Minibinder design against a Rhizophagus clarus peptidase A2 domain-containing protein

The target is a peptidase A2 domain-containing protein from the fungus Rhizophagus clarus, possibly represented here by just one domain.

Target sequence: MAQNYQQIISCENSENIMPYIWIWLRDCEGTMHRIKALVDSGCTNTTIGENFVKGLGLRTEKITNPHTVQTGNGPLEITHEIKMLTWFGTHKVDEELIRFEVGLVLTILIGMDIQHGNNWNKESDNGLIRTKYNSEIPLIGSEIYESAYAQYVFK

The site centers on a target strand running from T31 to K36, with W22 and the acidic D27 and E29 nearby. Beside it, a target helix presents N51, F52, K54, G55 and L56, and a loop adds L106.

Starting binder, 67 residues: MRRADPQPFRLERDGEEYYPFRLVLRDDRDNPELSILLPRSPGMTLEELERRGERKFERFLERFFER

Folding the sequences together gives this model.
């Protein structure tokens, strides 16, 4: 019998910690998934990888006015989107309906549309993102994240 | 492909215990990571919970890879 436990051992105090956060999304059957997302200041519109959407079994919608983004591999036309109820944080789960453009990334990118729209302020010294409602979203690998995670997993 | 061991935790909003089944997809530049969070009903064994987690992972992977 396999145990599905993995201890997260990332206590980085350096400035090279990637700004990853956990977000929570439900699949087509209502099952909650916790997914690693990158807070990306170089990304204008929040984006989810097409394969993640397929894995969740969710349907996308065509964008009324498709647009093109520039990538390292040239222009990419963005034609589909999905709106999903999305939860952030580890102490308190705040629910928001988030618009995700569907892209060719392998991850989820939290773009400036969310960051600016909610006045996300990255407090790197505190290992968190503070929102306009004074909520705290811990960065993965921060001291705040490790404390909250231990409270929920190792009680 | 790796799986995380389940450990109970409680989401404050829901009040339910969830067992994370962690999946790390290999990629040379990005390591996409997700966990499927399954509630454990009273009386459900860990073996039964693992079987449900395996089924959920299998369905996710089939759709993820267009199978």
């Amino acid at each position: 019998m396999a145990q599905n436990y993995q201890q997260i051992i990332s206590c980085e105090n350096s400035e090279n910690i990637m700004p990853y956060i956990w977000i929570w999304l439900r699949d087509c059957e209502g099952t909650m998934h916790r997914i690693k997302a990158l807070v990306d200041s170089g990304c204008t519109n929040t984006t989810i990888g097409e394969n993640f959407v397929k894995g969740l079994g969710l349907r996308t919608e065509k964008i009324t006015n498709p647009h093109t983004v520039q990538t390292g591999n040239g222009p990419l036309e963005i034609t589909h989107e999905i709106k999903m109820l999305t939860w952030f944080g580890t102490h308190k789960v705040d629910e928001e309906l988030i618009r995700f453009e569907v892209g060719l990334v392998l991850t989820i990118l939290i773009g400036m549309d969310i960051q600016h729209g909610n006045n996300w302020n990255k407090e790197s010294d505190n290992g968190l993102i503070r929102t306009k409602y004074n909520s705290e979203i811990p960065l993965i690998g921060s001291e705040i994240y490790e404390s909250a995670y231990a409270q929920y997993v190792f009680k | 492909m790796r799986r995380a061991d389940p450990q109970p935790f409680r989401l404050e909003r829901d009040g339910e215990e969830y067992y994370p089944f962690r999946l790390v997809l290999r990629d040379d530049r990005d390591n996409p990571e997700l966990s499927i969070l399954l509630p454990r009903s009273p009386g459900m064994t860990l073996e039964e919970l693992e079987r449900r987690g395996e089924r959920k992972f299998e369905r996710f992977l089939e759709r993820f890879f267009e199978r």

The binder's third strand pairs with the target strand, E33, S35 and L37 making backbone hydrogen bonds to target K36, R34 and M32, respectively. Binder F60, R63 and F64 lie against the target helix. All structures and binding effects here come from computed models of the complex, not from measurement. Each mutant is built from and compared with the incumbent, the best design so far.

Mutant 1. For the variant with A4M, D30F, L34I and I36V, the predicted strength of binding persists at about the same level. In the binder's loops, M4 reaches target A150, and F30 rests on target L106 where the aspartate only grazed Y20 and T107. On the third strand, I34 keeps target I35 and trades H33 for F52, while V36 loosens its contact with H33. The pose shifts, and salt bridges to target K36 and D27 disappear, perhaps offsetting the new hydrophobic contacts. The starting design remains the incumbent.

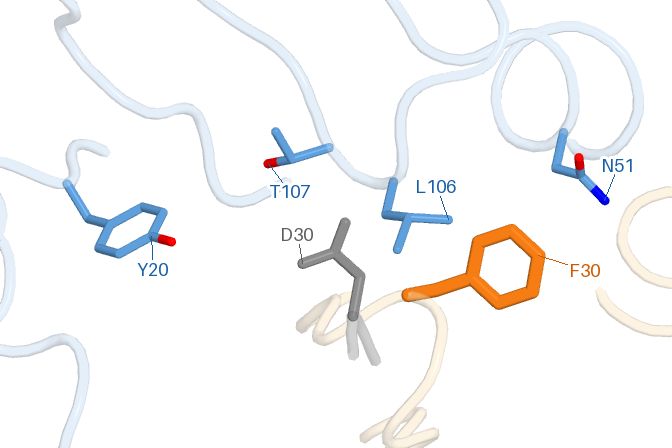
Binder replacement D30F, with the old side chain in gray, the new one in orange, and target Y20, N51, L106 and T107 in blue. Throughout, dashed lines are the polar contacts of just the one model drawn; a bond that most other predictions lack is treated as absent in the text.

Mutant 2. Binding is assessed for the variant with P32K, S35N, L38F and E66Y, which is predicted to bind far less strongly than the incumbent. Beforehand, binder loop residue P32 sits against target F52 and L106, and S35 hydrogen-bonds to target R34, while binder L38 and E66 are peripheral. The mutant cannot be placed reliably, so its contacts are unknown. A charged lysine may suit the hydrophobic patch poorly, but no replacement is isolated, and none is kept.

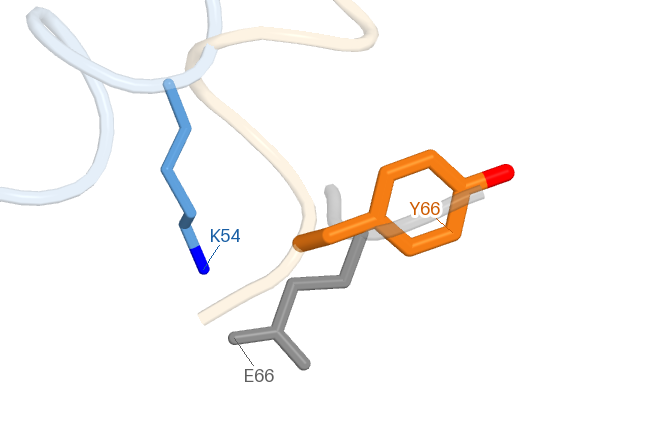
Binder E66Y near target K54, with the mutant laid onto the incumbent's pose.

Mutant 3. When introduced into this binder, A4F, D14E, P20K and P32A greatly impair predicted binding. Only P32 has steady target contacts to lose, with F52 and L106. The model finds no dependable arrangement for the mutant. Losing the proline's packing and rigidity is a plausible cause, although the other replacements could disturb the binder's own fold. The incumbent stays.

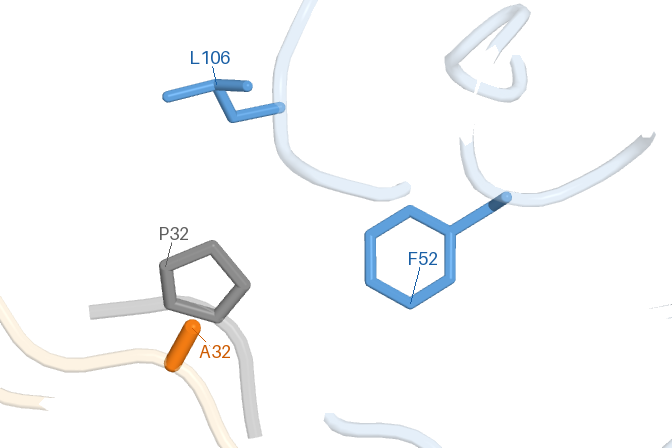
Binder P32A beside target F52 and L106, superimposed on the incumbent's pose.

Mutant 4. In this model, P32K and F64S appear to leave the binder worse at binding the target. Both original residues touch target F52, with P32 also meeting L106 and the helix residue F64 also meeting N51. The new binding mode is uncertain, but two polar side chains would probably cover this largely hydrophobic surface less well. Neither is retained.

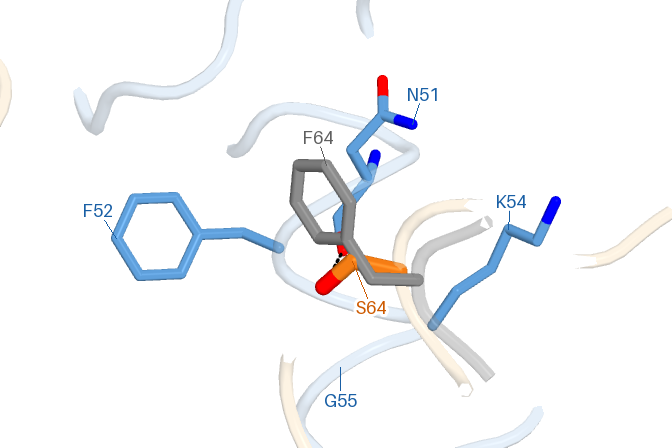
Binder F64S with target N51, F52, K54 and G55.

Mutant 5. For the P20L variant, the predicted strength of binding grows. P20, in the binder's second strand, has no lasting target contact, and leucine only brushes target R34. The pose moves, however: binder F9, L34 and L37 gain target A150, F52 and W24, respectively. Binder P32 loses F52, L34 loses I35, and E33 loses its salt bridge to K36. The benefit may be indirect, since proline lacks a backbone NH and fits poorly in most strands. This mutant becomes the incumbent.

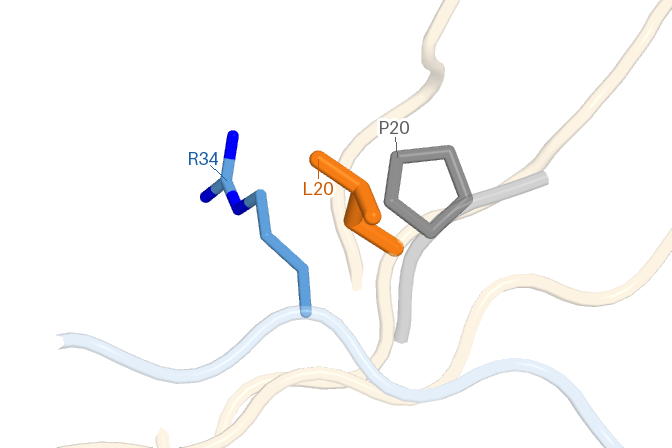
Binder P20L next to target R34.

Mutant 6. Assessed for target binding, the R13I variant is expected to bind about as strongly as the incumbent. On the binder's first strand, arginine skims target Q151, whereas isoleucine settles against target H91. Binder S35 gains a hydrogen bond to target R34, but binder R22 brings a like charge near that same residue, and binder F9 leaves target A150. These changes may cancel, and the replacement is not kept.

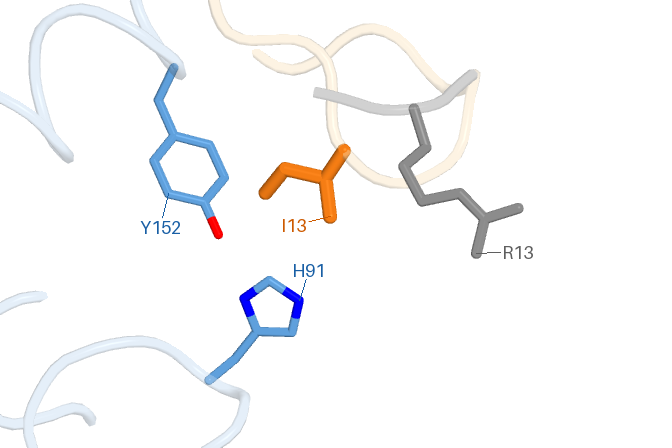
Binder R13I with target H91 and Y152, the old binder laid onto the new pose.

Mutant 7. When introduced into this binder, L25E impairs modelled binding. The loop leucine lies against target F52 and L106, while glutamate holds no stable contact. As the pose shifts, binder P32 also loses L106 and binder L34 loses F52. This suggests that L25 supports a hydrophobic cluster in which a carboxylate is costly to bury. The incumbent keeps its leucine.

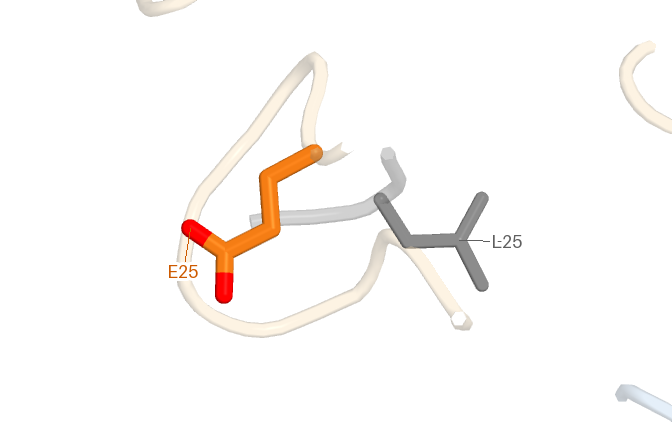
Binder L25E, the old binder laid onto the new pose, with no target residue near enough to draw.

Mutant 8. In this model, F64R appears to leave the binder worse at binding the target. Phenylalanine on the binder helix contacts target N51 and F52, and arginine retains only N51. Binder R63 gains a hydrogen bond to the backbone of target G55, but binder E33 loses its backbone pairing and packing with target K36. An aromatic ring seems a better partner for F52 than a flexible, charged side chain. F64 stays.

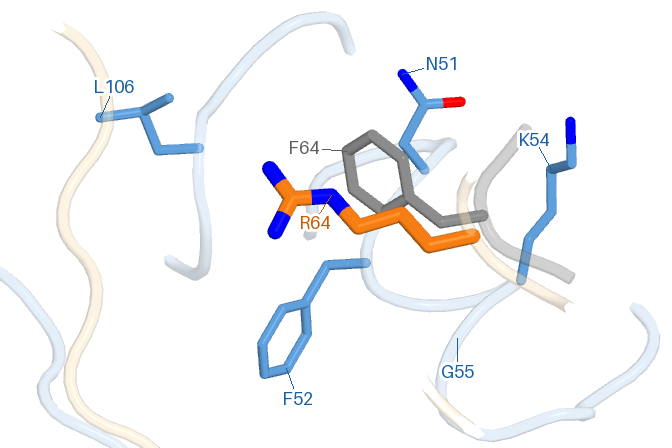
Binder F64R among target N51, F52, K54, G55 and L106.

Mutant 9. For the variant with R13K and F60Y, the computed strength of binding shrinks sharply. K13 exchanges arginine's slight contact with target Q151 for a hydrogen bond to the backbone of target H91. On the binder helix, Y60 keeps target G55 and L56 but loses F52. The pose shifts, and binder E33 unpairs from target K36. The added hydroxyl may fit badly against the target helix, although R13K could contribute too. Both are dropped.

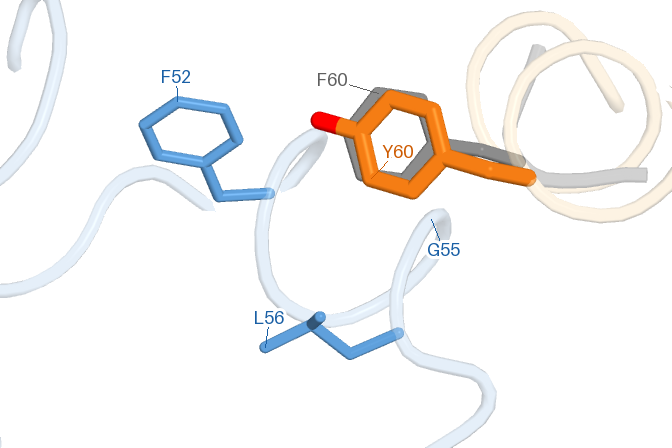
Binder F60Y with target F52, G55 and L56.

Mutant 10. Binding is assessed for the R67M variant, which is predicted to bind about as strongly as the incumbent. The binder's terminal arginine only grazes target K54, and methionine finds no steady partner. In the shifted pose, binder D30 gains a hydrogen bond to target Y20, while binder E66 loses its backbone hydrogen bond to K54. The terminal side chain seems to matter little, and the incumbent is unchanged.

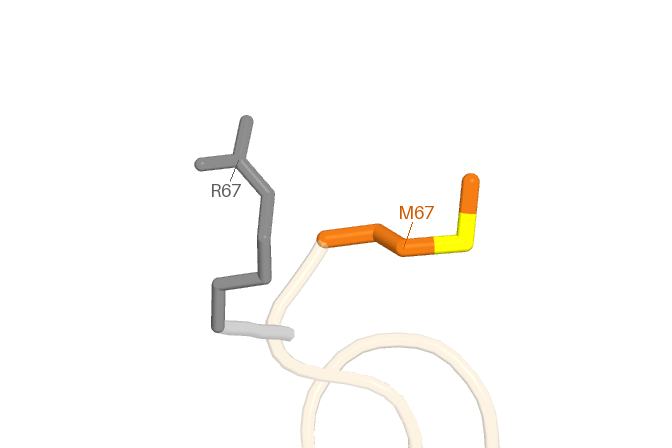
Binder R67M, the old binder superimposed on the new pose, with no target residue within drawing range.

Mutant 11. When introduced together, F9L, L11V, L25I and R63Y severely impair predicted binding. All alter existing contacts: binder F9 with target A150 and F154, L11 with F154, L25 with F52 and L106, and R63 with K54, G55 and G57. The first three preserve hydrophobicity but change size or branching, which may spoil the fit. With no trustworthy pose for the mutant, the cause stays unresolved. None is carried forward.

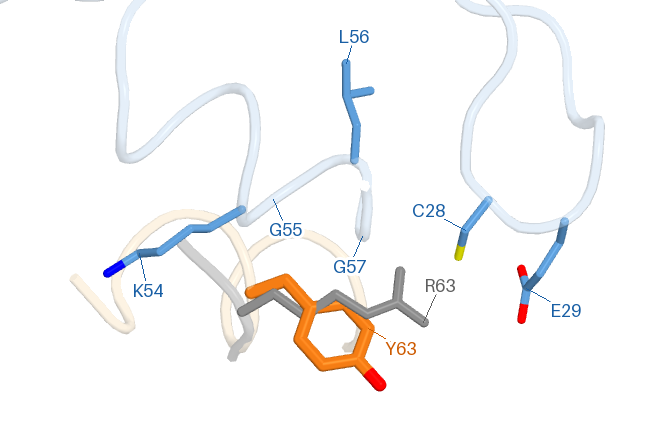
Binder R63Y laid onto the incumbent's pose, near target E29, K54, G55 and G57.

Mutant 12. In this model, I36V and R59K appear to leave the binder better at binding the target. On the third strand, V36 touches target T31 as well as H33, the isoleucine's partner. Neither arginine nor lysine at binder helix position 59 makes a steady target contact. The smaller valine may sit more neatly against the target strand, but I36V also occurs in mutant 1 without a net gain and is never tested alone. Both replacements enter the incumbent, joining P20L.

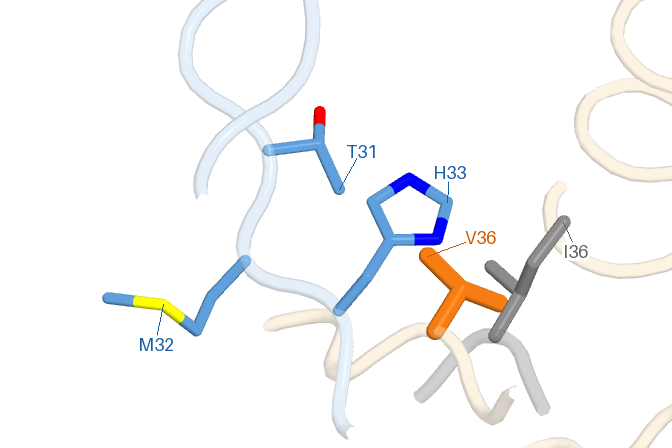
Binder I36V alongside target T31, M32 and H33.

Mutant 13. For the variant with L34A, K56R, R63Q and E66L, the predicted strength of binding shrinks greatly. In the incumbent, L34 rests on target H33 and F52, and helix residue K56 forms salt bridges with target D27 and E29 and a hydrogen bond with T31. Binder R63 and E66 both engage target K54. Alanine would remove much of the packing at position 34, but the mutant's placement is too uncertain to separate the effects. The incumbent stands.

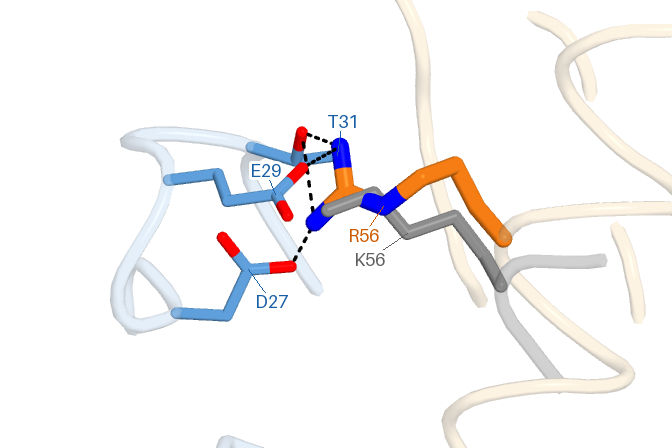
Binder K56R with target D27, E29 and T31.

Mutant 14. Assessed for target binding, the variant with L25K, P32G, F60S and E66M is expected to bind far less strongly than the incumbent. It removes binder L25 and F60, which both contact target F52, and binder P32, which contacts target L106 and T107. Binder E66 reaches target K54 through a backbone hydrogen bond. No reliable complex emerges, plausibly because so much hydrophobic surface goes at once. The mutant is set aside.

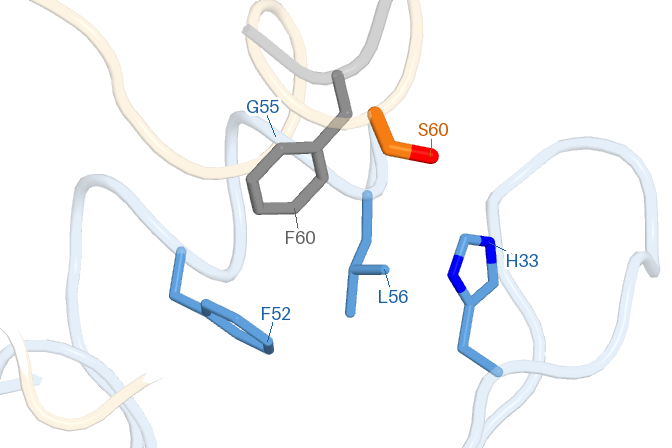
Binder F60S superimposed on the incumbent's pose, with target H33, F52, G55 and L56.

Mutant 15. When introduced into this binder, R29Y and L34T impair computed binding. Binder loop position 29 has no consistent target contact with either side chain. T34 still meets target F52 but loses the leucine's contact with H33. A shorter, more polar residue probably fills this space less well, although an effect of R29Y cannot be excluded. Neither is kept.

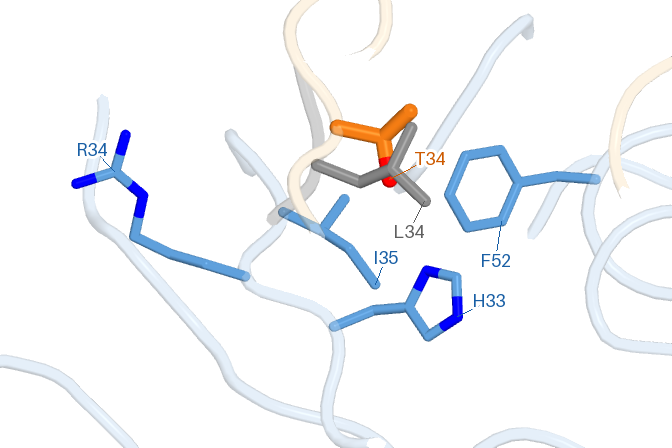
Binder L34T with target H33, R34, I35 and F52.

Mutant 16. In this model, S35I and L38M appear to leave the binder much worse at binding the target. Both lie on the third strand. Binder I35 preserves the backbone bond to target R34 and adds packing against it, while M38, like leucine, hardly reaches target T31. The pose shifts, however: binder L25 and L34 lose target F52 as P32 gains it, and binder F9 loses target W24. This rearrangement may outweigh the local gain. The incumbent stays.

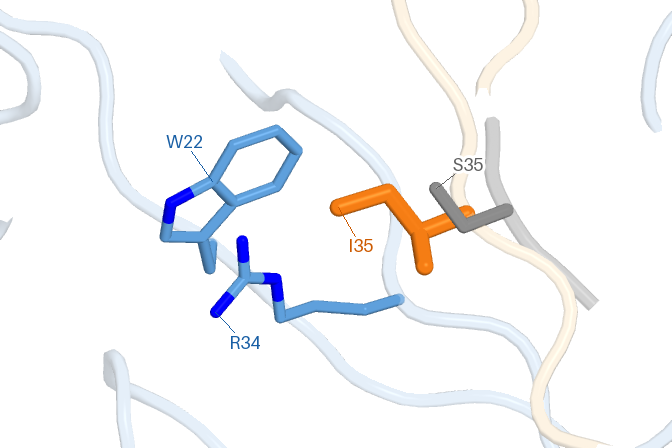
Binder S35I beside target W22 and R34.

Mutant 17. For the variant with L34M and F60Y, the modelled strength of binding shrinks steeply. Binder M34 keeps target H33 and F52 and adds I35. Binder Y60 holds target G55 and L56 but loses F52, just as in mutant 9. The repeated pattern points toward the tyrosine, though neither mutant isolates it. Both replacements are discarded.

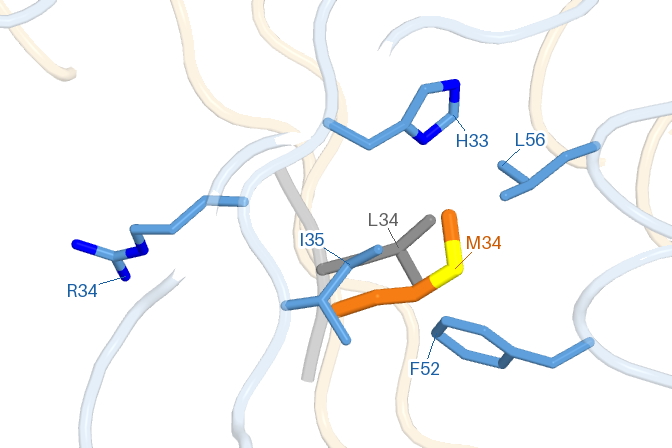
Binder L34M among target H33, R34, I35, F52 and L56.

Mutant 18. Binding is assessed for the variant with F9E, N31P, K56N and R63G, which is predicted to bind more strongly than the incumbent. E9 exchanges packing on target W24 for a salt bridge to R34, plus a hydrogen bond and packing with Y149. P31 preserves the backbone hydrogen bond to target K36 and may stiffen its loop. N56 gives up target D27, E29 and T31 for a hydrogen bond to H33, and G63 retains only glancing contact with the target helix. The pose shifts, and binder E33 regains its salt bridge to K36. The new charge pairs may outweigh the losses, but no single replacement can be credited. All four are kept.

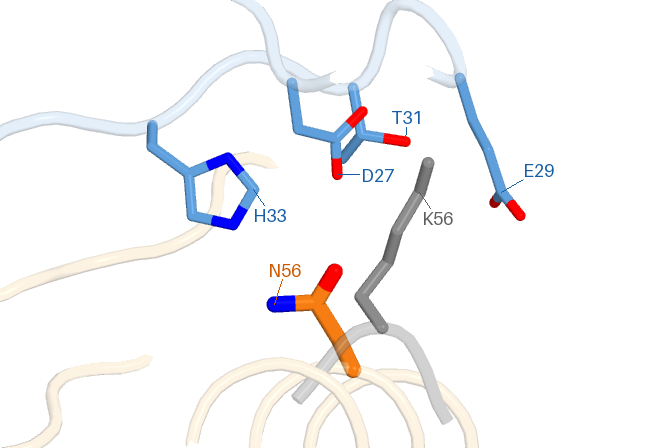
Binder K56N with target D27, E29, T31 and H33.

Mutant 18 is the best design overall. It differs from the start by F9E, P20L, N31P, I36V, K56N, R59K and R63G, and is predicted to bind far better, with a confidently modelled interface.

Final sequence: MRRADPQPERLERDGEEYYLFRLVLRDDRDPPELSVLLPRSPGMTLEELERRGERNFEKFLEGFFER

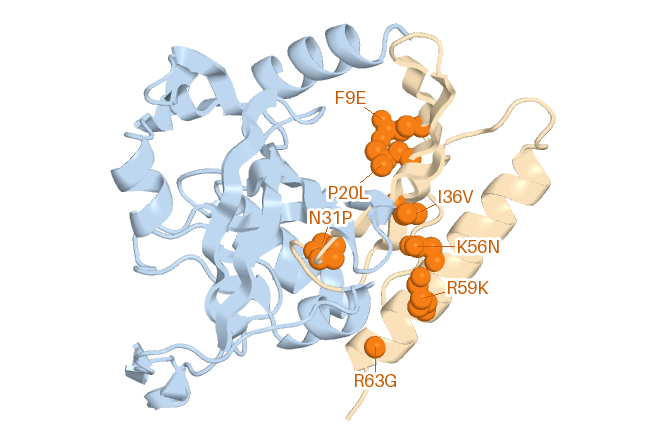
The whole final complex, with the target in pale blue, the binder in pale orange, and side chains that differ from the start as orange spheres.

The predictions favor a binder that pairs a strand with target M32, R34 and K36 through the backbone of binder L37, S35 and E33. Along that strand, the preferred design has a sizeable aliphatic residue at 34, a small serine at 35 and valine at 36. On the second strand, leucine is favored over proline at 20, where it ends up against target W24 and R34.

Around the strand, the favored design matches the target's charges, with binder E9 facing R34, E33 facing K36 and K59 facing E29. Individual polar contacts appear exchangeable, since those of binder K56 are surrendered in a mutant with better predicted binding.

The most consistent predicted preference is for hydrophobic cover over target F52 and L106, supplied by binder L25, P32, L34, F60 and F64. The models disfavor glutamate at 25 and arginine at 64, each tested alone. On weaker evidence from combined replacements, they also favor keeping proline at 32 and phenylalanine at 60, avoiding even tyrosine there, and avoiding short side chains at 34 or a bulky isoleucine at 35.